# Side-chain replacements in a nanobody against the FeoB G domain

The target is the G domain of FeoB, the ferrous iron transporter of Legionella pneumophila, and the starting design is a nanobody that has no reliably predicted placement on it.

Target sequence: MTHALLIGNPNCGKTTLFNALTNANQRVGNWPGVTVEKKTGEFLLGEHLIEITDLPGVYSLVANAEGISQDEQIAAQSVIDLEYDCIINVIDACHLERHLYLTSQLFELGKPVVVALNMMDIAEHRGISIDTEKLESLLGCSVIPIQAHKNIGIPALQQSLLHCSQK

Starting nanobody: EVQLVESGGGLVQPGGSLRLSCAASGFLPLLLLMSWVRQAPGKGLEWVATINLLEDSIDYVDSVKGRFTISRDNAKKSLYLQMNSLRAEDTAVYYCAKLDPGTREIEYRGQGTLVTVSS

In silico complex, binder last:
Amino acid sequence: MTHALLIGNPNCGKTTLFNALTNANQRVGNWPGVTVEKKTGEFLLGEHLIEITDLPGVYSLVANAEGISQDEQIAAQSVIDLEYDCIINVIDACHLERHLYLTSQLFELGKPVVVALNMMDIAEHRGISIDTEKLESLLGCSVIPIQAHKNIGIPALQQSLLHCSQK
Amino acid sequence: EVQLVESGGGLVQPGGSLRLSCAASGFLPLLLLMSWVRQAPGKGLEWVATINLLEDSIDYVDSVKGRFTISRDNAKKSLYLQMNSLRAEDTAVYYCAKLDPGTREIEYRGQGTLVTVSS
Repeated sequence: MTHALLIGNPNCGKTTLFNALTNANQRVGNWPGVTVEKKTGEFLLGEHLIEITDLPGVYSLVANAEGISQDEQIAAQSVIDLEYDCIINVIDACHLERHLYLTSQLFELGKPVVVALNMMDIAEHRGISIDTEKLESLLGCSVIPIQAHKNIGIPALQQSLLHCSQK
Repeated sequence: EVQLVESGGGLVQPGGSLRLSCAASGFLPLLLLMSWVRQAPGKGLEWVATINLLEDSIDYVDSVKGRFTISRDNAKKSLYLQMNSLRAEDTAVYYCAKLDPGTREIEYRGQGTLVTVSS
């Protein structure tokens, strides 16, 4: 069984992607000791069971001048303490630089990352062009272009998750 | 361990050009936000230029606009500063810096390379 964490900035399409990956196979509860909703879901890819834990949407894993939010604390604790094979980092293609801040923090912690580059249709309509092969080379990890609301790129993302447990 | 090593400084006459280089080593994570800063004799640090990973966000201090060009080579983990039309006031020790993309504060800085602009 492969375990993955799902993380990204608020409004990156993370909830839409979570629903697209897990469909009806979801469980909802709370993170321990708090009233923040915890979602876990699963799907089969062939005979492989893949479980996804949905982390709170956050801009950063570290404190800023105003301290650390409860969502940031939960996300950081999960990335450090939970057992998992990889992290799906959902990125809004329209705001790539802003979203890469969280991505850089995940790499600084030495975590295995797969990037789901979302909203590619909106980026194209806005004249934003992203060379995904160049981005993969720069990041040193898989970058899967997706359109979560249209279920485009989801099979490729699912296939990339199978490779996480082999490491 | 992370190291930033600057080179290419030297003595140049007003109106001349120099190209500074910075090599990053020992740090394997992403170099998102890189900058050149400088320190003139007896002065504090002055920000000169900043470039992001994708090279689509580049900023300069007003005093160098049109004369200096920041660039990077991500495959070599190198940062460059092409300095043209040099002036006496550009005399400084130039430092390569990695910035925190959220706070914009210097996380790492090299030892610097001296640029002297003098007749």

All structures and outcomes described here come from computation, and none has been measured. Residues are numbered sequentially along each chain, not by an antibody scheme, and CDR1, CDR2 and CDR3 are the nanobody's binding loops. Each trial makes one replacement in the working design, the best so far, and is judged against it.

1. S57T, in CDR2, is predicted to be neutral. Threonine keeps the hydroxyl of serine and adds a methyl group. The nanobody cannot be placed reliably with either residue, so there are no contacts to compare, and Ser57 stays.

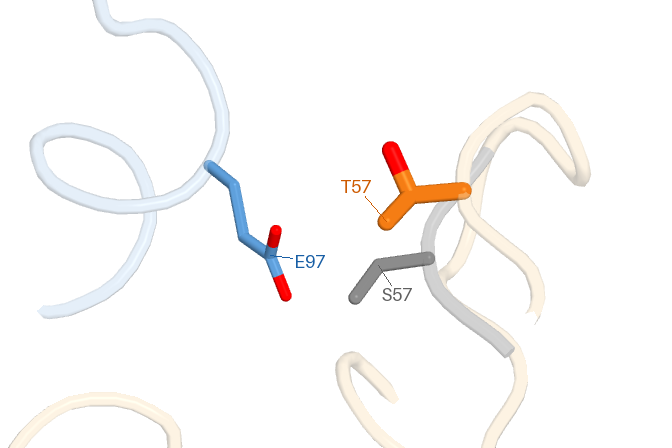
Close-up of S57T, with the old side chain in gray, the new one in orange and target Glu97 in blue. In every panel, a dashed line is a polar contact in that particular model; the description keeps to bonds found in a majority of the models.

2. N52D scores below the working design and is dropped. It turns a neutral amide in CDR2 into a negative carboxylate of similar shape. With the placement uncertain before and after, no particular contact can be blamed.

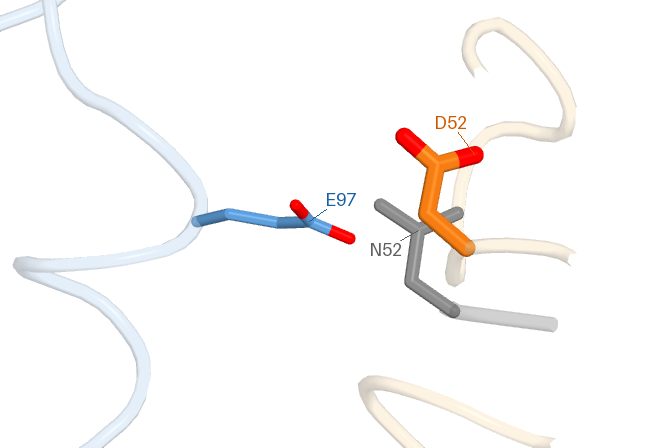
Close-up of N52D with target Glu97.

3. L54I is predicted to be harmless but brings no gain. This CDR2 side chain keeps its size and hydrophobic character while its branch moves closer to the backbone. Neither version has a dependable position on the target, and Leu54 remains.

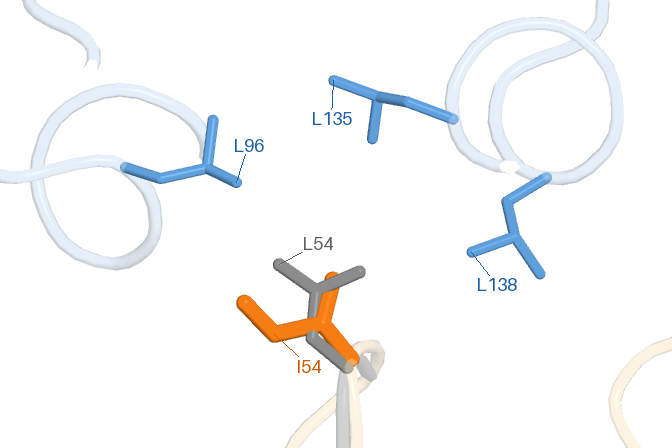
L54I, shown with target Leu96, Leu135 and Leu138.

4. L54V has a negative predicted effect, so leucine is kept. Valine branches like the tolerated isoleucine but is one carbon smaller, which suggests that lost bulk is the problem. The placement is still too uncertain to check this against contacts.

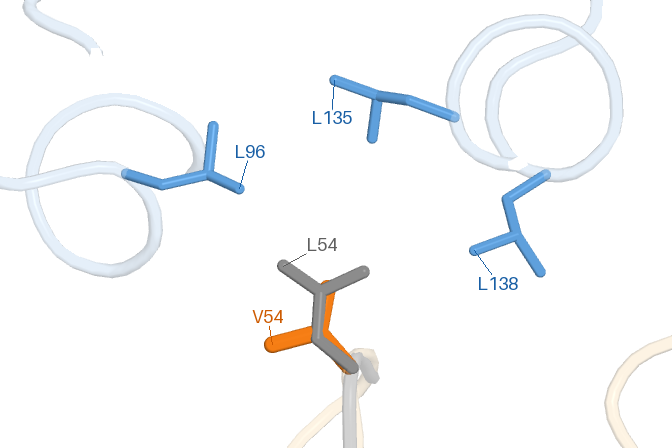
L54V, shown with target Leu96, Leu135 and Leu138.

5. With P101Y, in CDR3, the modelled interface improves greatly. The nanobody now takes a well-defined position, with its new tyrosine against Glu97, Arg98 and Tyr101 on a target helix. A broad ring can cover the target's own ring and the carbon stems of its charged residues, and removing proline may also free the loop's backbone. This variant becomes the working design.

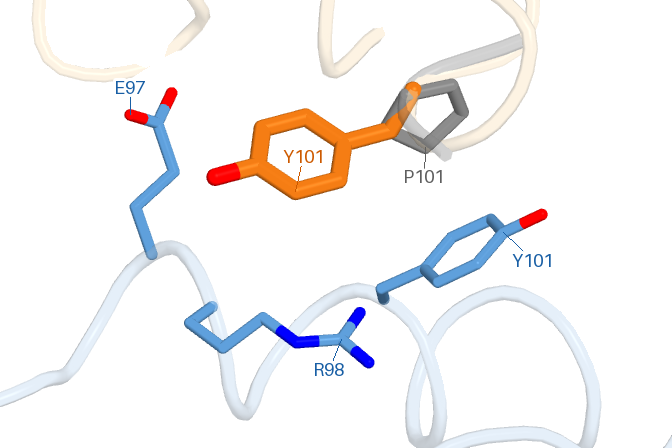
Close-up of the binder's P101Y with target Glu97, Arg98 and Tyr101.

6. Y101F is predicted to be deleterious. Phenylalanine still meets target Glu97, Arg98 and Tyr101, but CDR1 shifts: binder Phe27 and Pro29 leave target Glu108, Pro29 reaches target Phe107, and Leu28 touches both of those target residues. The tyrosine hydroxyl appears to matter, although no lost hydrogen bond explains why. The binder keeps Tyr101.

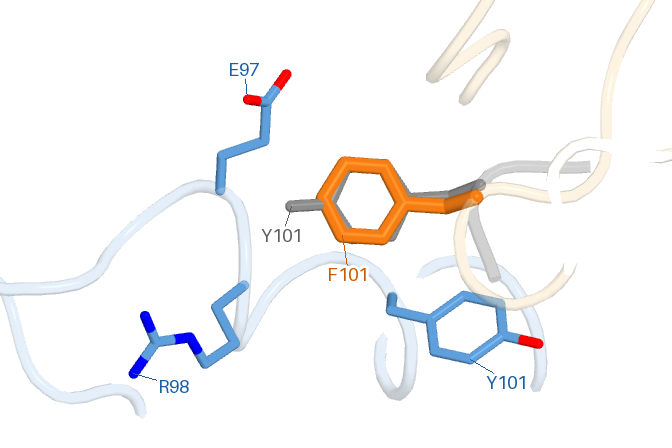
The binder's Y101F, drawn with target Glu97, Arg98 and Tyr101.

7. Y101L scores below the working design and is set aside. Leucine keeps contact with target Glu97 and Tyr101 but loses Arg98, probably because it offers less reach and flat surface than a ring. Binder Asp56 is no longer close to the like charge of target Glu97, but any relief is evidently too small to compensate.

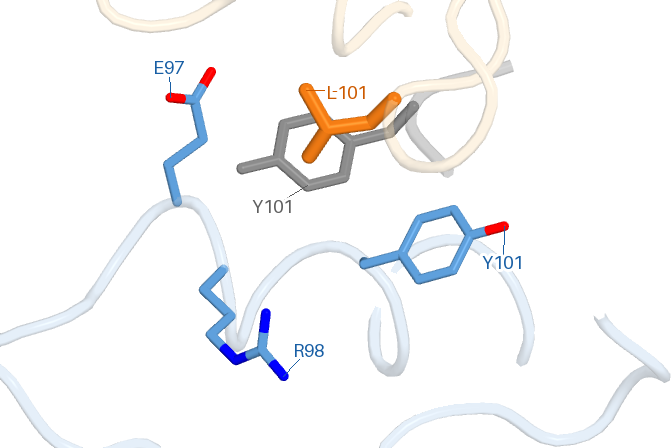
The binder's Y101L, drawn with target Glu97, Arg98 and Tyr101.

8. L54F leaves the modelled interface about as good as before. Leucine only grazes target Leu96 and Glu97, whereas phenylalanine rests on both and on Leu100. Elsewhere, binder Leu30 trades target Phe107 for Leu100, binder Phe27 loses target Glu108, and binder Tyr101 loses target Arg98. The gains and losses may cancel, and Leu54 is retained.

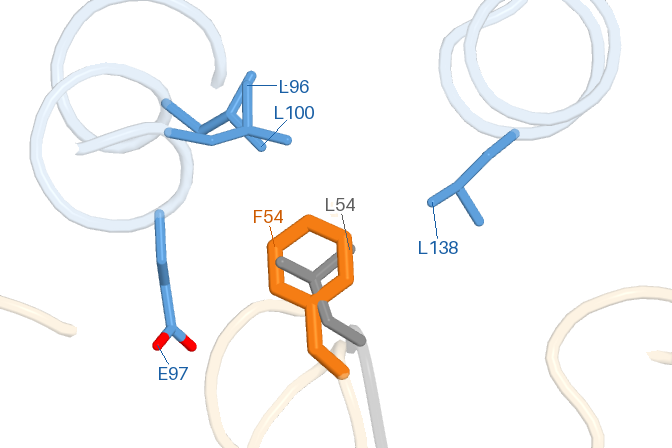
Close-up of L54F with target Leu96, Glu97, Leu100 and Leu138.

9. D100V is predicted to be very harmful. Binder Asp100, in CDR3, lies against target Tyr101 and forms a hydrogen bond with it. Valine's side chain cannot make such a bond, which may be why the nanobody loses its defined placement. Aspartate stays.

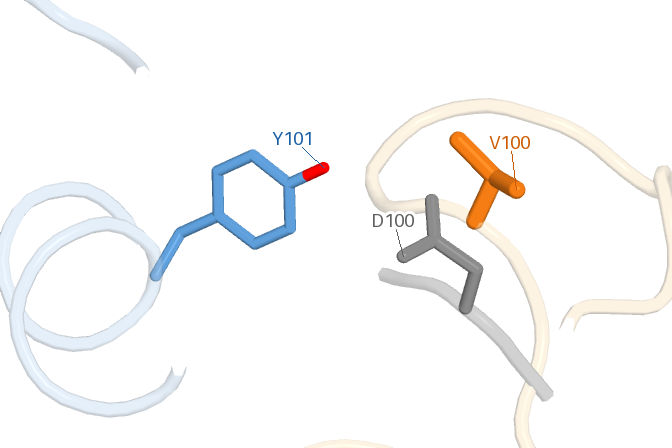
D100V, shown with target Tyr101.

10. With D100M, the modelled interface deteriorates sharply. Methionine is longer and more flexible than valine, yet the placement again becomes unreliable. Together these variants suggest that hydrophobic bulk cannot stand in for aspartate's polar contact with target Tyr101, and the binder keeps Asp100.

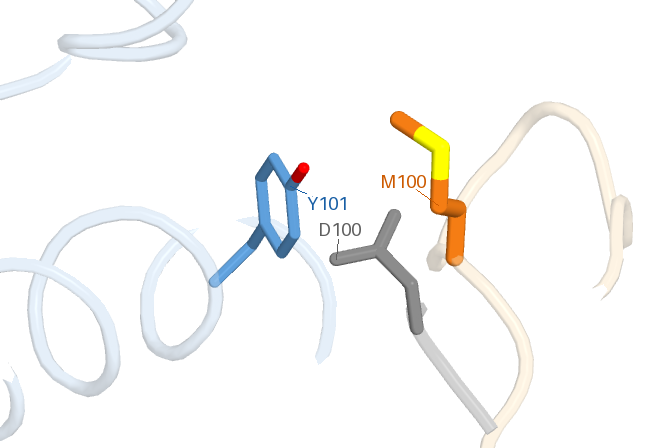
D100M, shown with target Tyr101.

11. L32V scores far below the working design and is discarded. Binder Leu32, in CDR1, nestles against target Leu100, Tyr101 and Ser104, while the valine variant has no dependable placement. The shorter side chain probably cannot reach across this patch, so even a chemically conservative replacement can be costly.

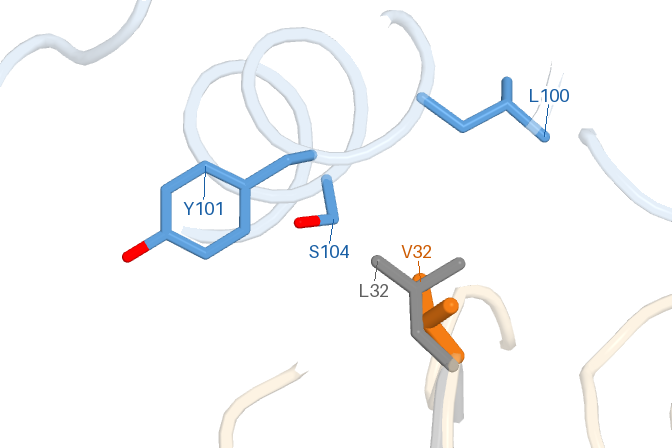
Close-up of L32V with target Leu100, Tyr101 and Ser104.

12. The predicted effect of F27L is neutral. Binder Phe27, in CDR1, leans on target Glu108, which leucine only brushes. That contact seems to contribute little, as is plausible for a nonpolar ring beside an acidic side chain. The working design keeps Phe27.

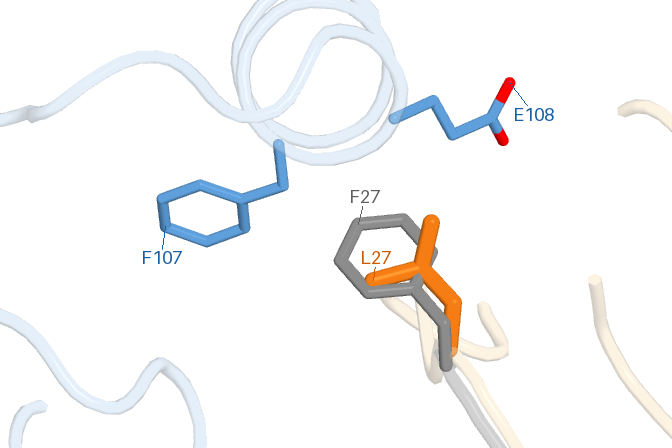
F27L, drawn with target Phe107 and Glu108.

13. K98R is predicted to be strongly deleterious. Binder Lys98, at the base of CDR3, has only marginal contact with target Glu108, yet arginine leaves the nanobody without a clear placement despite keeping the charge. The contacts do not explain so large an effect, though the bulkier end group might disturb the loop. Lysine is retained.

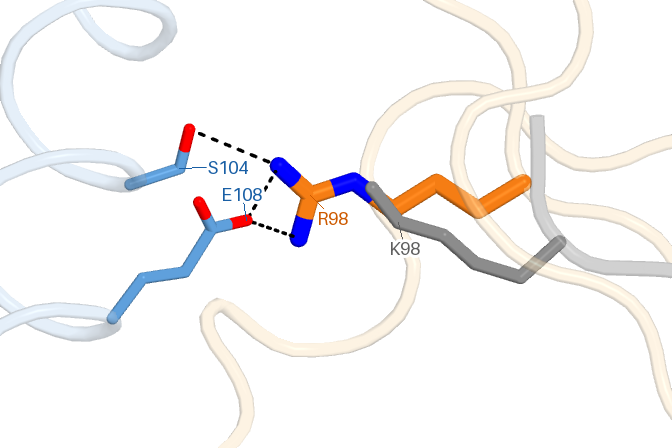
K98R, drawn with target Ser104 and Glu108.

14. Y101V has a large negative predicted effect and is not kept. The binder's tyrosine spans target Glu97, Arg98 and Tyr101, whereas valine gives no reliable arrangement of the complex. Valine fares worse than phenylalanine or leucine, consistent with a need for a side chain large enough to cover this stretch of helix.

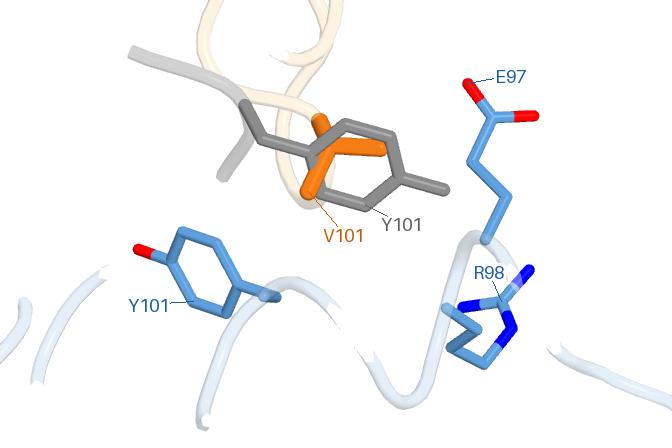
Close-up of the binder's Y101V with target Glu97, Arg98 and Tyr101.

15. The modelled interface deteriorates with L30S. Binder Leu30, in CDR1, sits against target Ser104, Phe107 and Leu139, while serine meets Glu108 instead. Binder Leu28 moves onto target Leu138 and binder Pro29 onto target Phe107 and Leu139, as Phe27 and Pro29 leave target Glu108. Binder Tyr101 also loses target Arg98. The neighbours apparently cannot make up for leucine on this largely hydrophobic patch, so Leu30 stays.

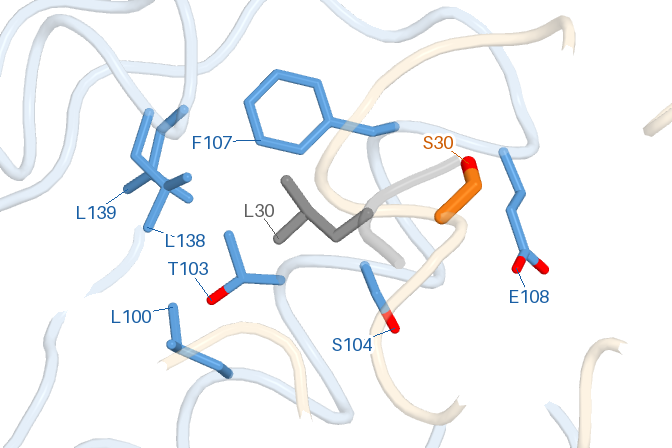
L30S, shown with target residues including Ser104, Phe107, Glu108 and Leu139.

16. L28K is predicted to be beneficial. Binder Leu28 has no consistent partner on the target, whereas lysine lies along target Glu108, where its positive charge is probably welcome even though no salt bridge is seen. Binder Leu30 gains contact with target Leu100 and a backbone hydrogen bond to target Ser104. Binder Phe27 and Glu107 both leave target Glu108, the latter perhaps easing a repulsion. Lys28 is carried forward.

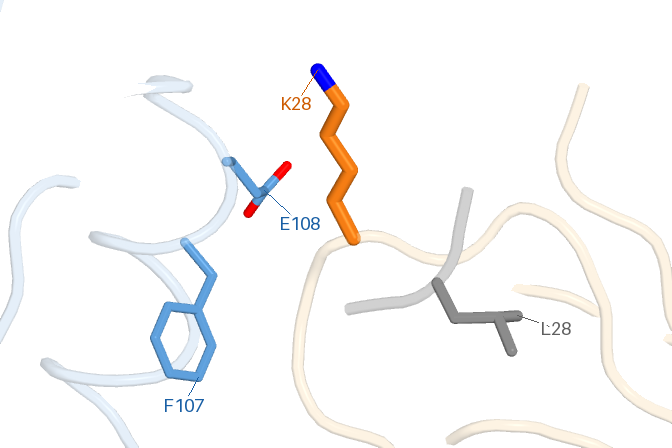
Close-up of L28K with target Phe107 and Glu108.

17. Y101W scores above the working design. Tryptophan preserves the contacts with target Glu97, Arg98 and Tyr101 and adds a hydrogen bond to Glu97. Its indole combines a wide aromatic face with an NH donor suited to a carboxylate, a likely reason for the gain. Trp101 joins Lys28 in the working design.

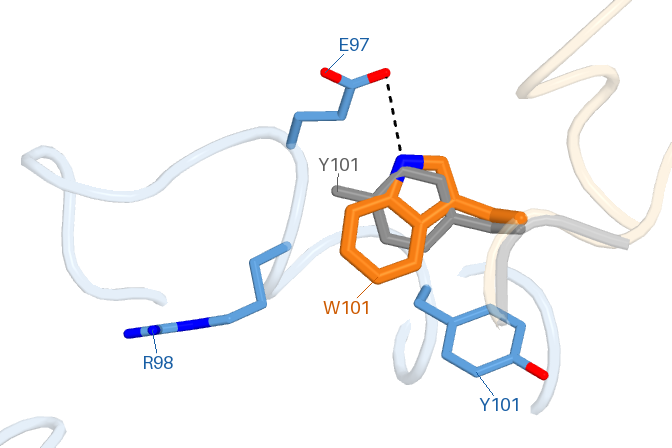
The binder's Y101W, shown with target Glu97, Arg98 and Tyr101.

18. K28N is predicted to be harmful. The shorter, uncharged asparagine gives up lysine's contact with target Glu108 and only skims Phe107. Binder Pro29 also loses Glu108, and binder Leu30 loses target Leu100 and the backbone bond to Ser104. Binder Phe27 reaches target Gly110 and binder Lys98 forms a salt bridge with target Glu108, but binder Glu107 again comes near that like charge. The new contacts seem not to repay the losses, and Lys28 remains.

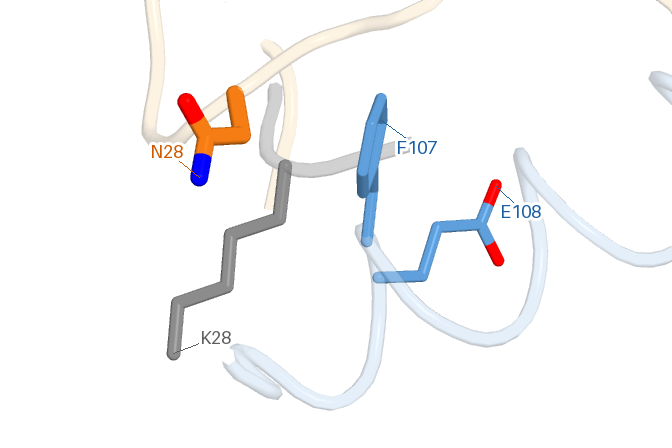
Close-up of K28N with target Phe107 and Glu108.

19. For W101F, the predicted effect is negative. Phenylalanine touches the same target residues, Glu97, Arg98 and Tyr101, but the hydrogen bond to Glu97 disappears. It has now scored below both tyrosine and tryptophan, suggesting that a ring serves best here when it carries a polar group. Tryptophan is kept.

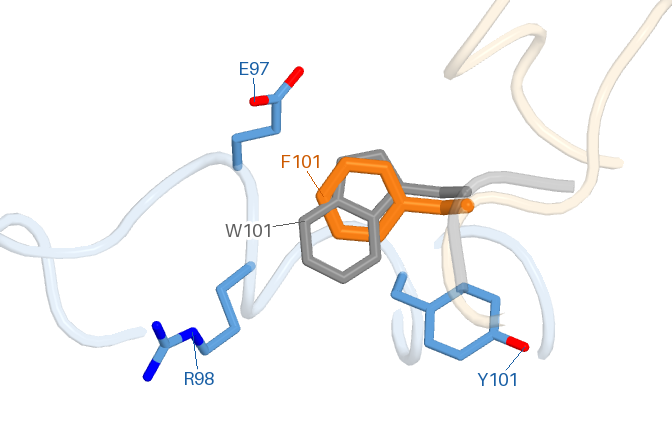
The binder's W101F, shown with target Glu97, Arg98 and Tyr101.

The best design overall is L28K/P101W relative to the start. It scores far above the starting nanobody, and its interface is predicted with confidence.

Final nanobody: EVQLVESGGGLVQPGGSLRLSCAASGFKPLLLLMSWVRQAPGKGLEWVATINLLEDSIDYVDSVKGRFTISRDNAKKSLYLQMNSLRAEDTAVYYCAKLDWGTREIEYRGQGTLVTVSS

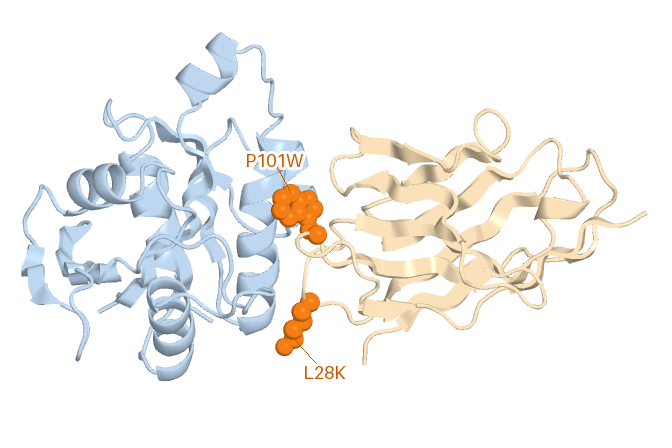
The whole final complex, with the target in pale blue, the binder in pale orange and the L28K/P101W side chains as orange spheres.

The predictions favor a binder that covers the target's helical surface from Leu96 to Glu108, together with Leu138 and Leu139. In CDR3, they favor a large aromatic residue with a hydrogen-bond donor at position 101, lying over target Glu97, Arg98 and Tyr101. Tryptophan does best, followed by tyrosine, while phenylalanine and leucine fall short and valine and proline fall far short. Beside it, binder Asp100 supplies a hydrogen bond to target Tyr101, and neither hydrophobic substitute is tolerated.

In CDR1, the predictions favor leucine at positions 30 and 32, together covering target Leu100, Tyr101, Ser104, Phe107 and Leu139. At position 28 they prefer a long, positive lysine beside target Glu108 to leucine or asparagine. In CDR2, they prefer asparagine to aspartate at position 52. In the final model that asparagine forms a hydrogen bond with target Glu97, so an acid there would plausibly be repelled.

Other binder positions allow more freedom: 27 accepts leucine, and 54 accepts isoleucine or phenylalanine, all without predicted gain. The changes to avoid are shrinking the binder's leucines at 30, 32 or 54, giving up the polar contacts of CDR3, and exchanging Lys98 for arginine, which is predicted to be very harmful even though that lysine has little direct contact with the target.